# Substitutions in a minibinder against condensin subunit Smc

The target was the condensin subunit Smc from unclassified Candidatus Rokubacteria.

Target sequence: MEATIQAEPAASPFEQARQAVAAVEREEAEARHGLALLDWQEEQLCAAVRRGVEKAAKREEMARQKAEQWRVVREVRERLHAARRSYEELQRHAVELQYAIRREERAVAQWQRQVKNTEEQLARWQRLLAEAQSRLEQAQRELGRLTGFAAGPVP

Starting binder sequence: SSLSDEEIFKEIQRVAAELHKLYIQLNSIIESPEVTTKEQMLEAAAEYVAAATAVLKESPVPFSEKDVQQQVRFAQEAVERVLRQRA

This is the structural model for those sequences.
């Protein structure tokens, strides 16, 4: 009994690629949410500025944080594009395999028909051979009767 | 009655951090194998919106109704993403 049966069957390459895209999409969404929160914090600071509570150092700190978060978003987007390209390549490969499978199925059916036809022809030739052998035996027996060479070694 | 500039800034940062944590928790829930229907995802989204709204309203900083509406949009976008991934 195989004790190595795992709860998860190996996901197909197609499903693995889909899961990879989904994981990176979540990372991108969470990174964009972080950026939106930095934008929101900046808006609150600007509102405070209109009320006379501005600090230039805090604005510079926010700008630095936004630049870093944009870097994170850009990096995750590059990974997302790569993941999507890999998924698309698998999709194209799957389509090519579907065509190849149909082509080979047709070839198998053709050869199966050819085998059957050849088997039928072989049976026909075997029957014709048996008929010719029977006619030969009849002629040999008749010749034996005419020459007085009776049912000797002929059989 | 009035908060100092530093107290206001720190409170805004605290709220942002809390909202981000709630957003990550929402994504974890709706992507869970146990959550399989749109109705279950919308229930998780409603809990997120309720929690995010509480964070905004319990803050001594007077956040606007637009801030609450933004939390609804974040939740809608998260659910739409997962539905698209599963389609």
């Amino acid at each position: 009994m195989e004790a190595t049966i795992q709860a998860e069957p190996a996901a197909s390459p197609f499903e693995q690629a889909r899961q990879a895209v989904a994981a990176v999409e979540r990372e991108e969404a969470e990174a964009r949410h972080g950026l939106a929160l930095l934008d929101w914090q900046e808006e609150q600071l600007c509102a405070a500025v209109r009320r006379g509570v501005e600090k230039a150092a805090k604005r510079e700190e926010m700008a630095r944080q936004k630049a870093e978060q944009w870097r994170v978003v850009r990096e995750v987007r590059e990974r997302l594009h790569a993941a999507r390209r890999s998924y698309e390549e698998l999709q194209r490969h799957a389509v090519e395999l579907q065509y190849a499978i149909r082509r080979e199925e047709r070839a198998v059916a053709q050869w199966q028909r050819q085998v059957k036809n050849t088997e039928e022809q072989l049976a026909r030739w075997q029957r014709l051979l048996a008929e010719a052998q029977s006619r030969l035996e009849q002629a040999q027996r008749e010749l034996g009767r005419l020459t007085g060479f009776a049912a000797g070694p002929v059989p | 009655s009035s908060l100092s500039d530093e107290e206001i800034f720190k409170e805004i940062q605290r709220v942002a951090a809390e909202l981000h944590k709630l957003y990550i928790q929402l994504n974890s829930i709706i992507e869970s194998p146990e959550v399989t229907t749109k109705e279950q995802m919308l229930e998780a989204a409603a809990e997120y919106v309720a929690a995010a709204t509480a964070v905004l309203k319990e803050s001594p900083v007077p956040f606007s109704e637009k801030d609450v509406q933004q939390q609804v949009r974040f939740a809608q976008e998260a659910v739409e993403r997962v539905l698209r991934q599963r389609a």

All structures and outcomes described here were computed, and none was confirmed by experiment.

## Helices 1 and 3 of the binder

The first mutant carried Y23F, and its predicted affinity matched that of the starting design, which remained the template. In helix 1, the tyrosine had rested against target E30 and H33, and phenylalanine did the same, although binder R81 lost contact with target A29. The hydroxyl therefore seemed dispensable.

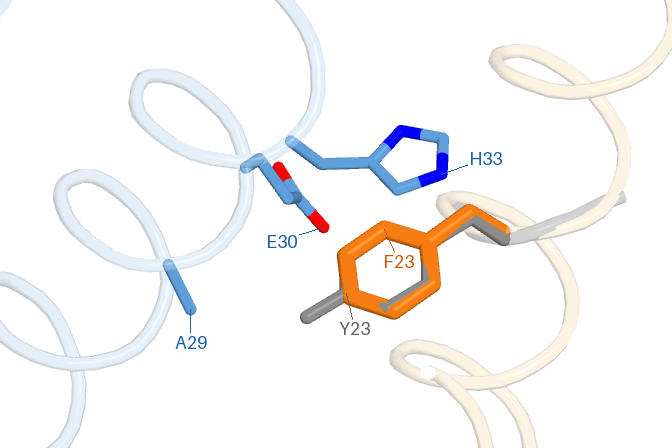
Y23F beside target E30, H33 and A29, with the old side chain in gray, the new one in orange and target residues in blue. Each close-up shows one of several predicted models, with close polar atoms joined by dashes; the text counts only contacts that most of the models share.

Applied to the template, R84H was predicted to be neutral for binding. Neither arginine nor histidine at this position in binder helix 3 held a persistent contact with the target, so there was apparently little to lose.

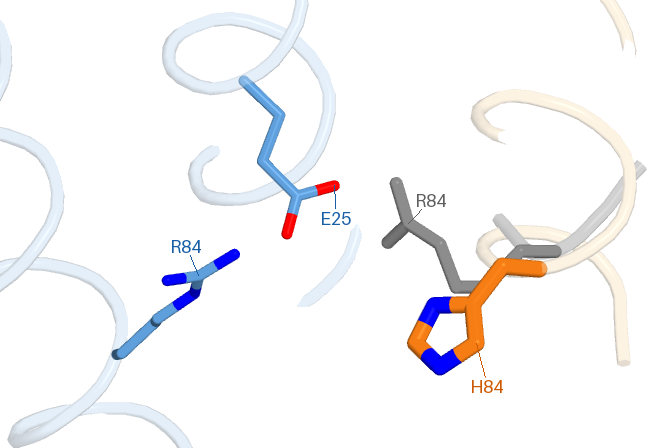
Binder substitution R84H, shown with E25 and the target's own R84.

Given F9R, the mutant was expected to bind about as well as the template. The helix 1 phenylalanine had lain against target K58 and M62, whereas arginine met L45 and K58, bringing its positive charge close to that lysine. Its long aliphatic stem may have replaced enough of the ring's packing to offset the repulsion.

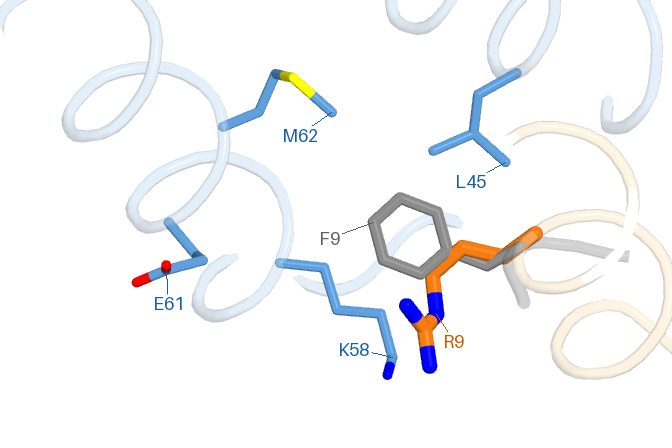
F9R among target L45, K58, E61 and M62.

The R81F mutant's predicted affinity fell sharply. From helix 3, the arginine had stretched along target E25, R26 and A29, a largely charged surface that plausibly suited a flexible, polar side chain better than a rigid ring. The mutant could not be placed reliably on the target, so there were no new contacts against which to check that reading.

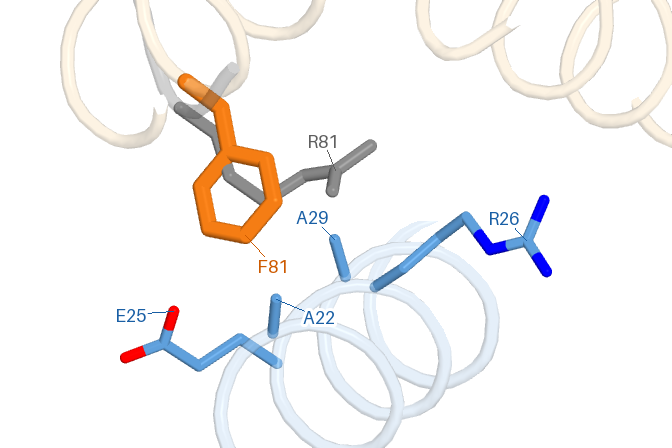
R81F with target A22, E25, R26 and A29.

Introducing R84L into the binder made little difference to modelled binding. Like arginine and histidine, leucine found no lasting partner on the target, which suggested that this position tolerated quite different chemistries.

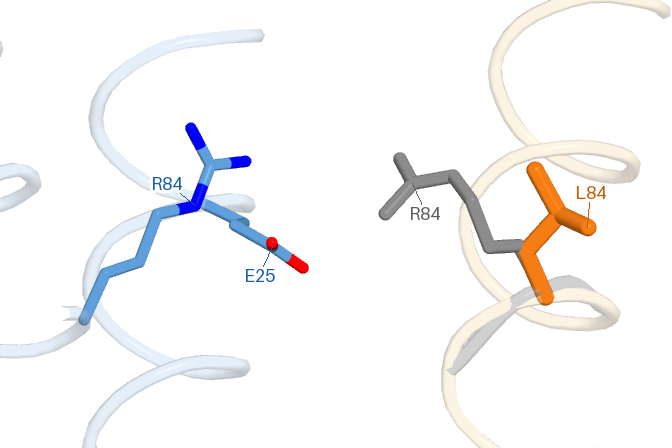
Binder substitution R84L, shown with target E25 and R84.

With E31D, the binder was expected to roughly equal the template. Although shorter by a methylene, aspartate preserved both the packing and the salt bridge between this helix 1 position and target R26. Elsewhere, binder N27 settled against target E30 and binder R81 parted from target A29, with no evident net effect.

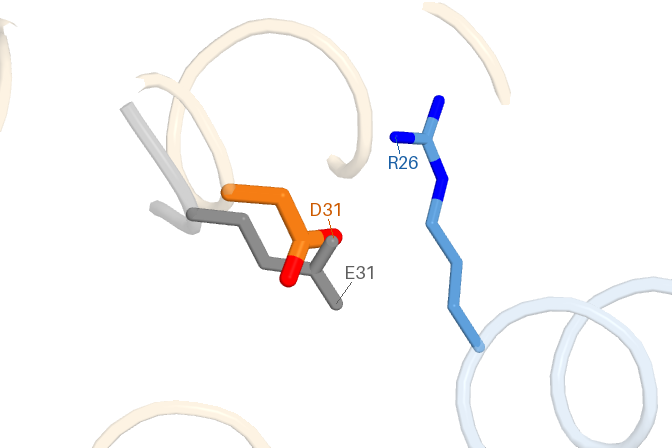
E31D next to target R26.

Computed affinity decreased in the R81S mutant. Serine kept none of the arginine's contacts with target E25, R26 and A29, presumably because it was too short. Since a small polar residue and a large aromatic one had both done worse, the position appeared to need reach combined with flexibility or charge.

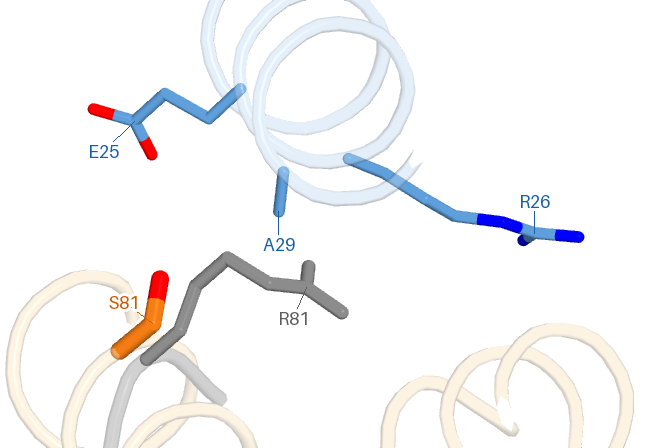
R81S with target E25, R26 and A29.

On the same template, S28K was neutral for predicted binding. The helix 1 serine's hydrogen bond to target R26 disappeared, lysine formed nothing stable in its place, and binder R81 again lost target A29. That hydrogen bond probably contributed little, as is common where water can compete.

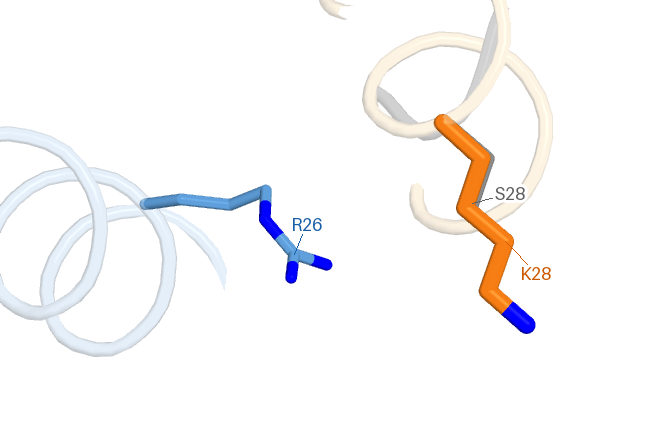
S28K near target R26.

## The N-terminus and the middle of helix 1

Given S1G, the mutant was expected to be on a par with the template. Neither serine nor glycine in this terminal loop engaged the target consistently, and the starting design stayed in place.

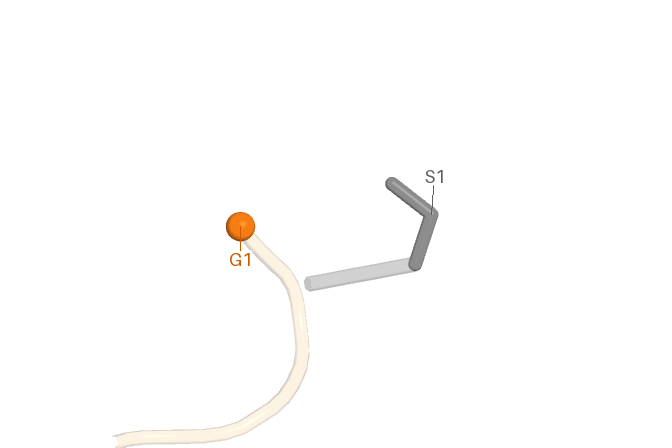
S1G, with the old binder superimposed on the new pose and no target residue near enough to draw.

The I12T mutant's predicted affinity increased, and it became the template. Threonine occupied the same site as isoleucine, against target W40, Q41 and Q44, while binder A16 gained contact with target L37 and binder F9 lost target K58. Threonine is also β-branched, but smaller and more polar, which may have suited a site lined with glutamines. The contacts alone did not settle the cause.

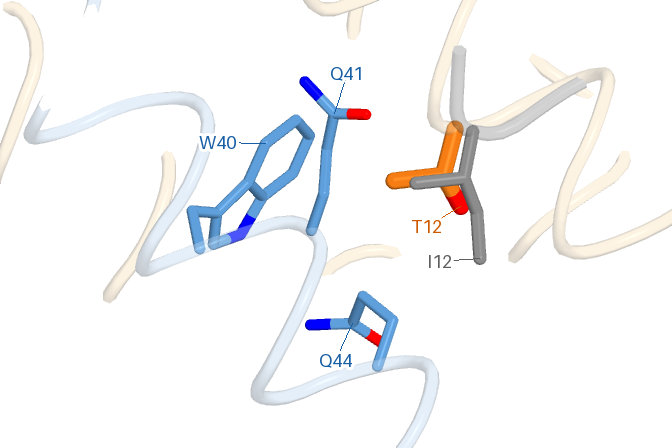
I12T against target W40, Q41 and Q44.

Applied to this new template, Y23S was predicted to strongly disfavor binding. Serine only grazed target E30 and H33, where the ring had sat. Binder H20 also lost its hydrogen bond and packing with target H33, and binder A16 came away from target W40; a new contact between binder V61 and target Q44 did not compensate. Read alongside Y23F, this pointed to the ring as the important feature, perhaps also as a brace for neighboring interactions.

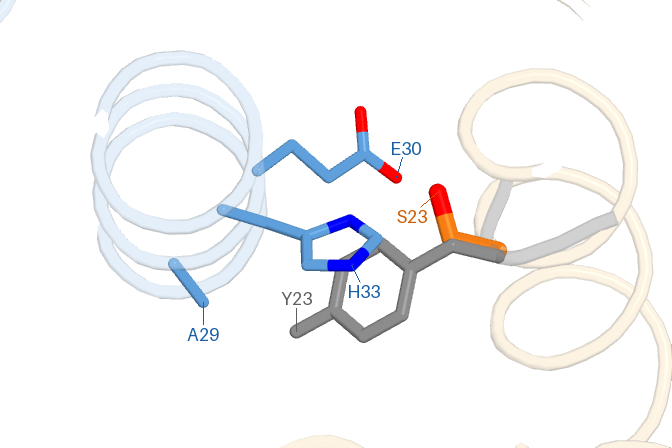
Y23S with target A29, E30 and H33.

With A16Q, the mutant was expected to surpass the template in binding, and the substitution was carried forward together with I12T. Alanine had touched target L37, W40 and Q41. Glutamine stayed against L37 and formed a hydrogen bond to Q41, which a methyl group cannot do.

The surrounding interface shifted too. Binder I8 met target Q44, and binder F9 gained a backbone hydrogen bond with target Q41 and recovered its contact with K58. Meanwhile, binder L56, F63 and D67 no longer lay against target W40. The added polar bonding around Q41 seems to have outweighed the looser enclosure of the tryptophan.

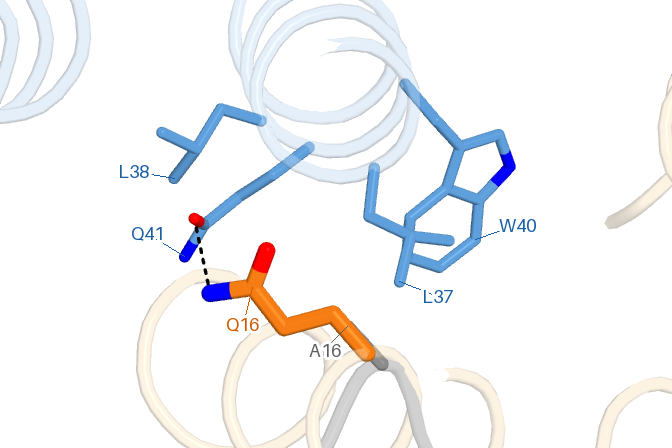
A16Q among target L37, L38, W40 and Q41.

Predicted affinity dropped with the reversion T12I. In the template containing Q16, binder T12 had been hydrogen-bonded to target Q41 as well as touching W40, Q41 and Q44. Isoleucine retained only the packing against the glutamines. The hydrogen bonds from the binder's F9 backbone to target Q41 and from binder Y48 to target H33 vanished, as did the contact of binder I8 with target Q44.

Binder F63 and D67 returned to target W40, and binder D5 to target V53, without making up the difference. Threonine thus still mattered alongside Q16, probably in part through its hydroxyl, and it was retained.

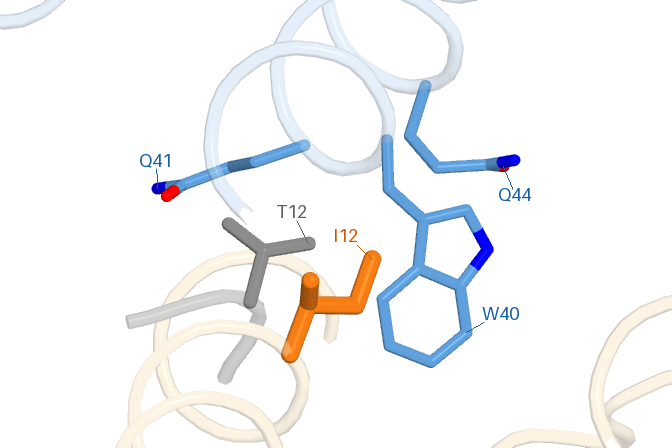
T12I against target W40, Q41 and Q44.

## Helix 1 opposite target R26 and E30

In the template carrying T12 and Q16, I24V was computed to be neutral for binding. Valine preserved the contact with target E30 and the backbone hydrogen bond with R26, although binder H20 lost touch with target L37. The extra carbon of isoleucine apparently added little.

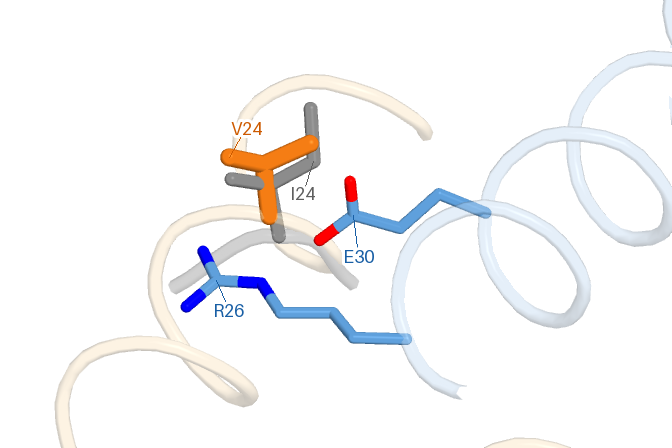
I24V beside target R26 and E30.

Given E31G, the binder was expected to match the template. Glycine gave up the salt bridge to target R26, and that arginine also lost its hydrogen bonds with binder S28 and the I24 backbone. Together with E31D and S28K, this suggested that the polar network around R26 mattered less than its appearance implied.

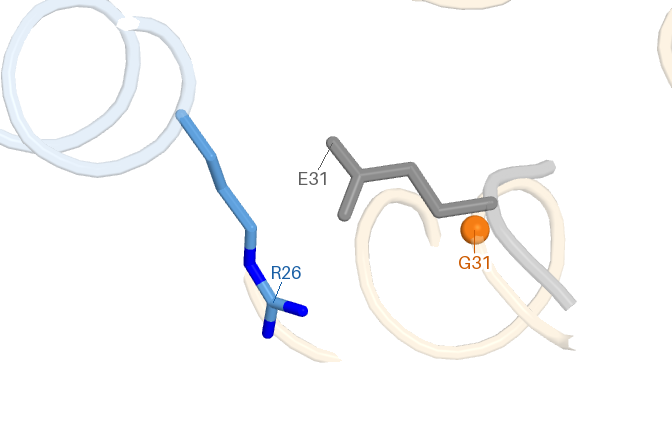
E31G near target R26.

The N27Y mutant's modelled affinity decreased steeply. Asparagine had leaned on target R26 while hydrogen-bonding to E30; tyrosine lay against R26 and A29 without that bond. New contacts joined binder Y23 to target A29, binder R81 to the backbone of target E25, and binder D5 to target V53. Far along the helix, however, binder I8 lost target Q44, and binder F9 lost its links to target Q41 and K58. The bulky ring may have both removed a useful hydrogen bond and nudged the whole helix out of position.

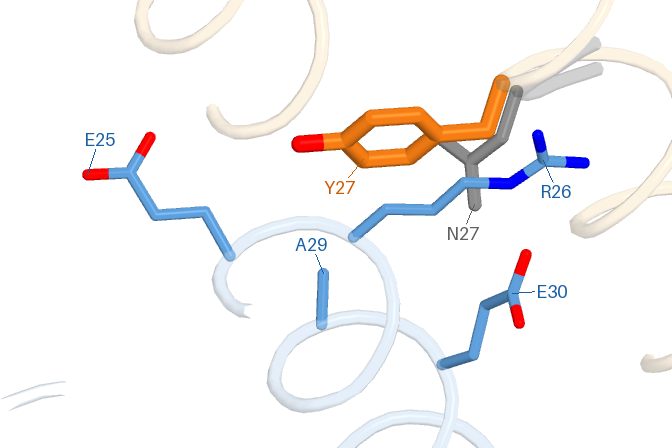
N27Y among target E25, R26, A29 and E30.

## The interface as a whole

The best design combined I12T and A16Q. It was predicted to bind far better than the starting design, and its interface was modelled with confidence.

Final binder sequence: SSLSDEEIFKETQRVQAELHKLYIQLNSIIESPEVTTKEQMLEAAAEYVAAATAVLKESPVPFSEKDVQQQVRFAQEAVERVLRQRA

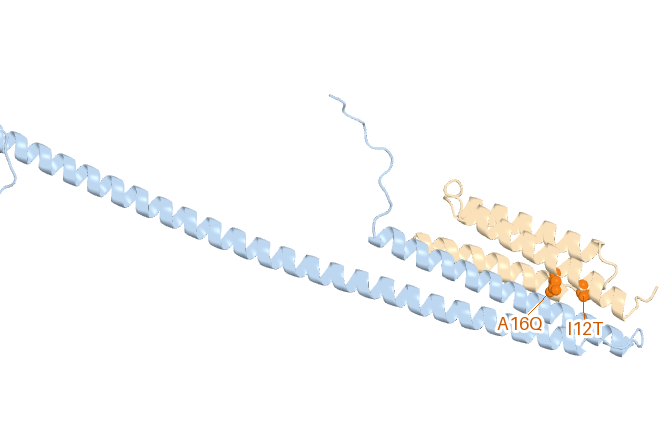
The whole final complex, with the target in pale blue, the binder in pale orange and the changed side chains, T12 and Q16, as orange spheres.

The predictions favored a binder that laid helix 1 along the target's helical surface from R26 to L45, with helix 3 supporting it near target E25. Around target Q41, they preferred neutral hydrogen-bonding side chains, threonine at binder position 12 and glutamine at 16, over the original nonpolar ones. They also favored an aromatic ring at binder position 23 against target E30 and H33, a compact amide at position 27 to bond with target E30, and a long, flexible arginine at position 81 along target E25 and R26.

Binder positions 1, 9, 24, 28, 31 and 84 tolerated the substitutions tried, even where a salt bridge or hydrogen bond was lost. For predicted binding, the changes to avoid were stripping the ring from position 23, putting a bulky aromatic at 27 or 81, shortening 81 to serine, and restoring isoleucine at 12.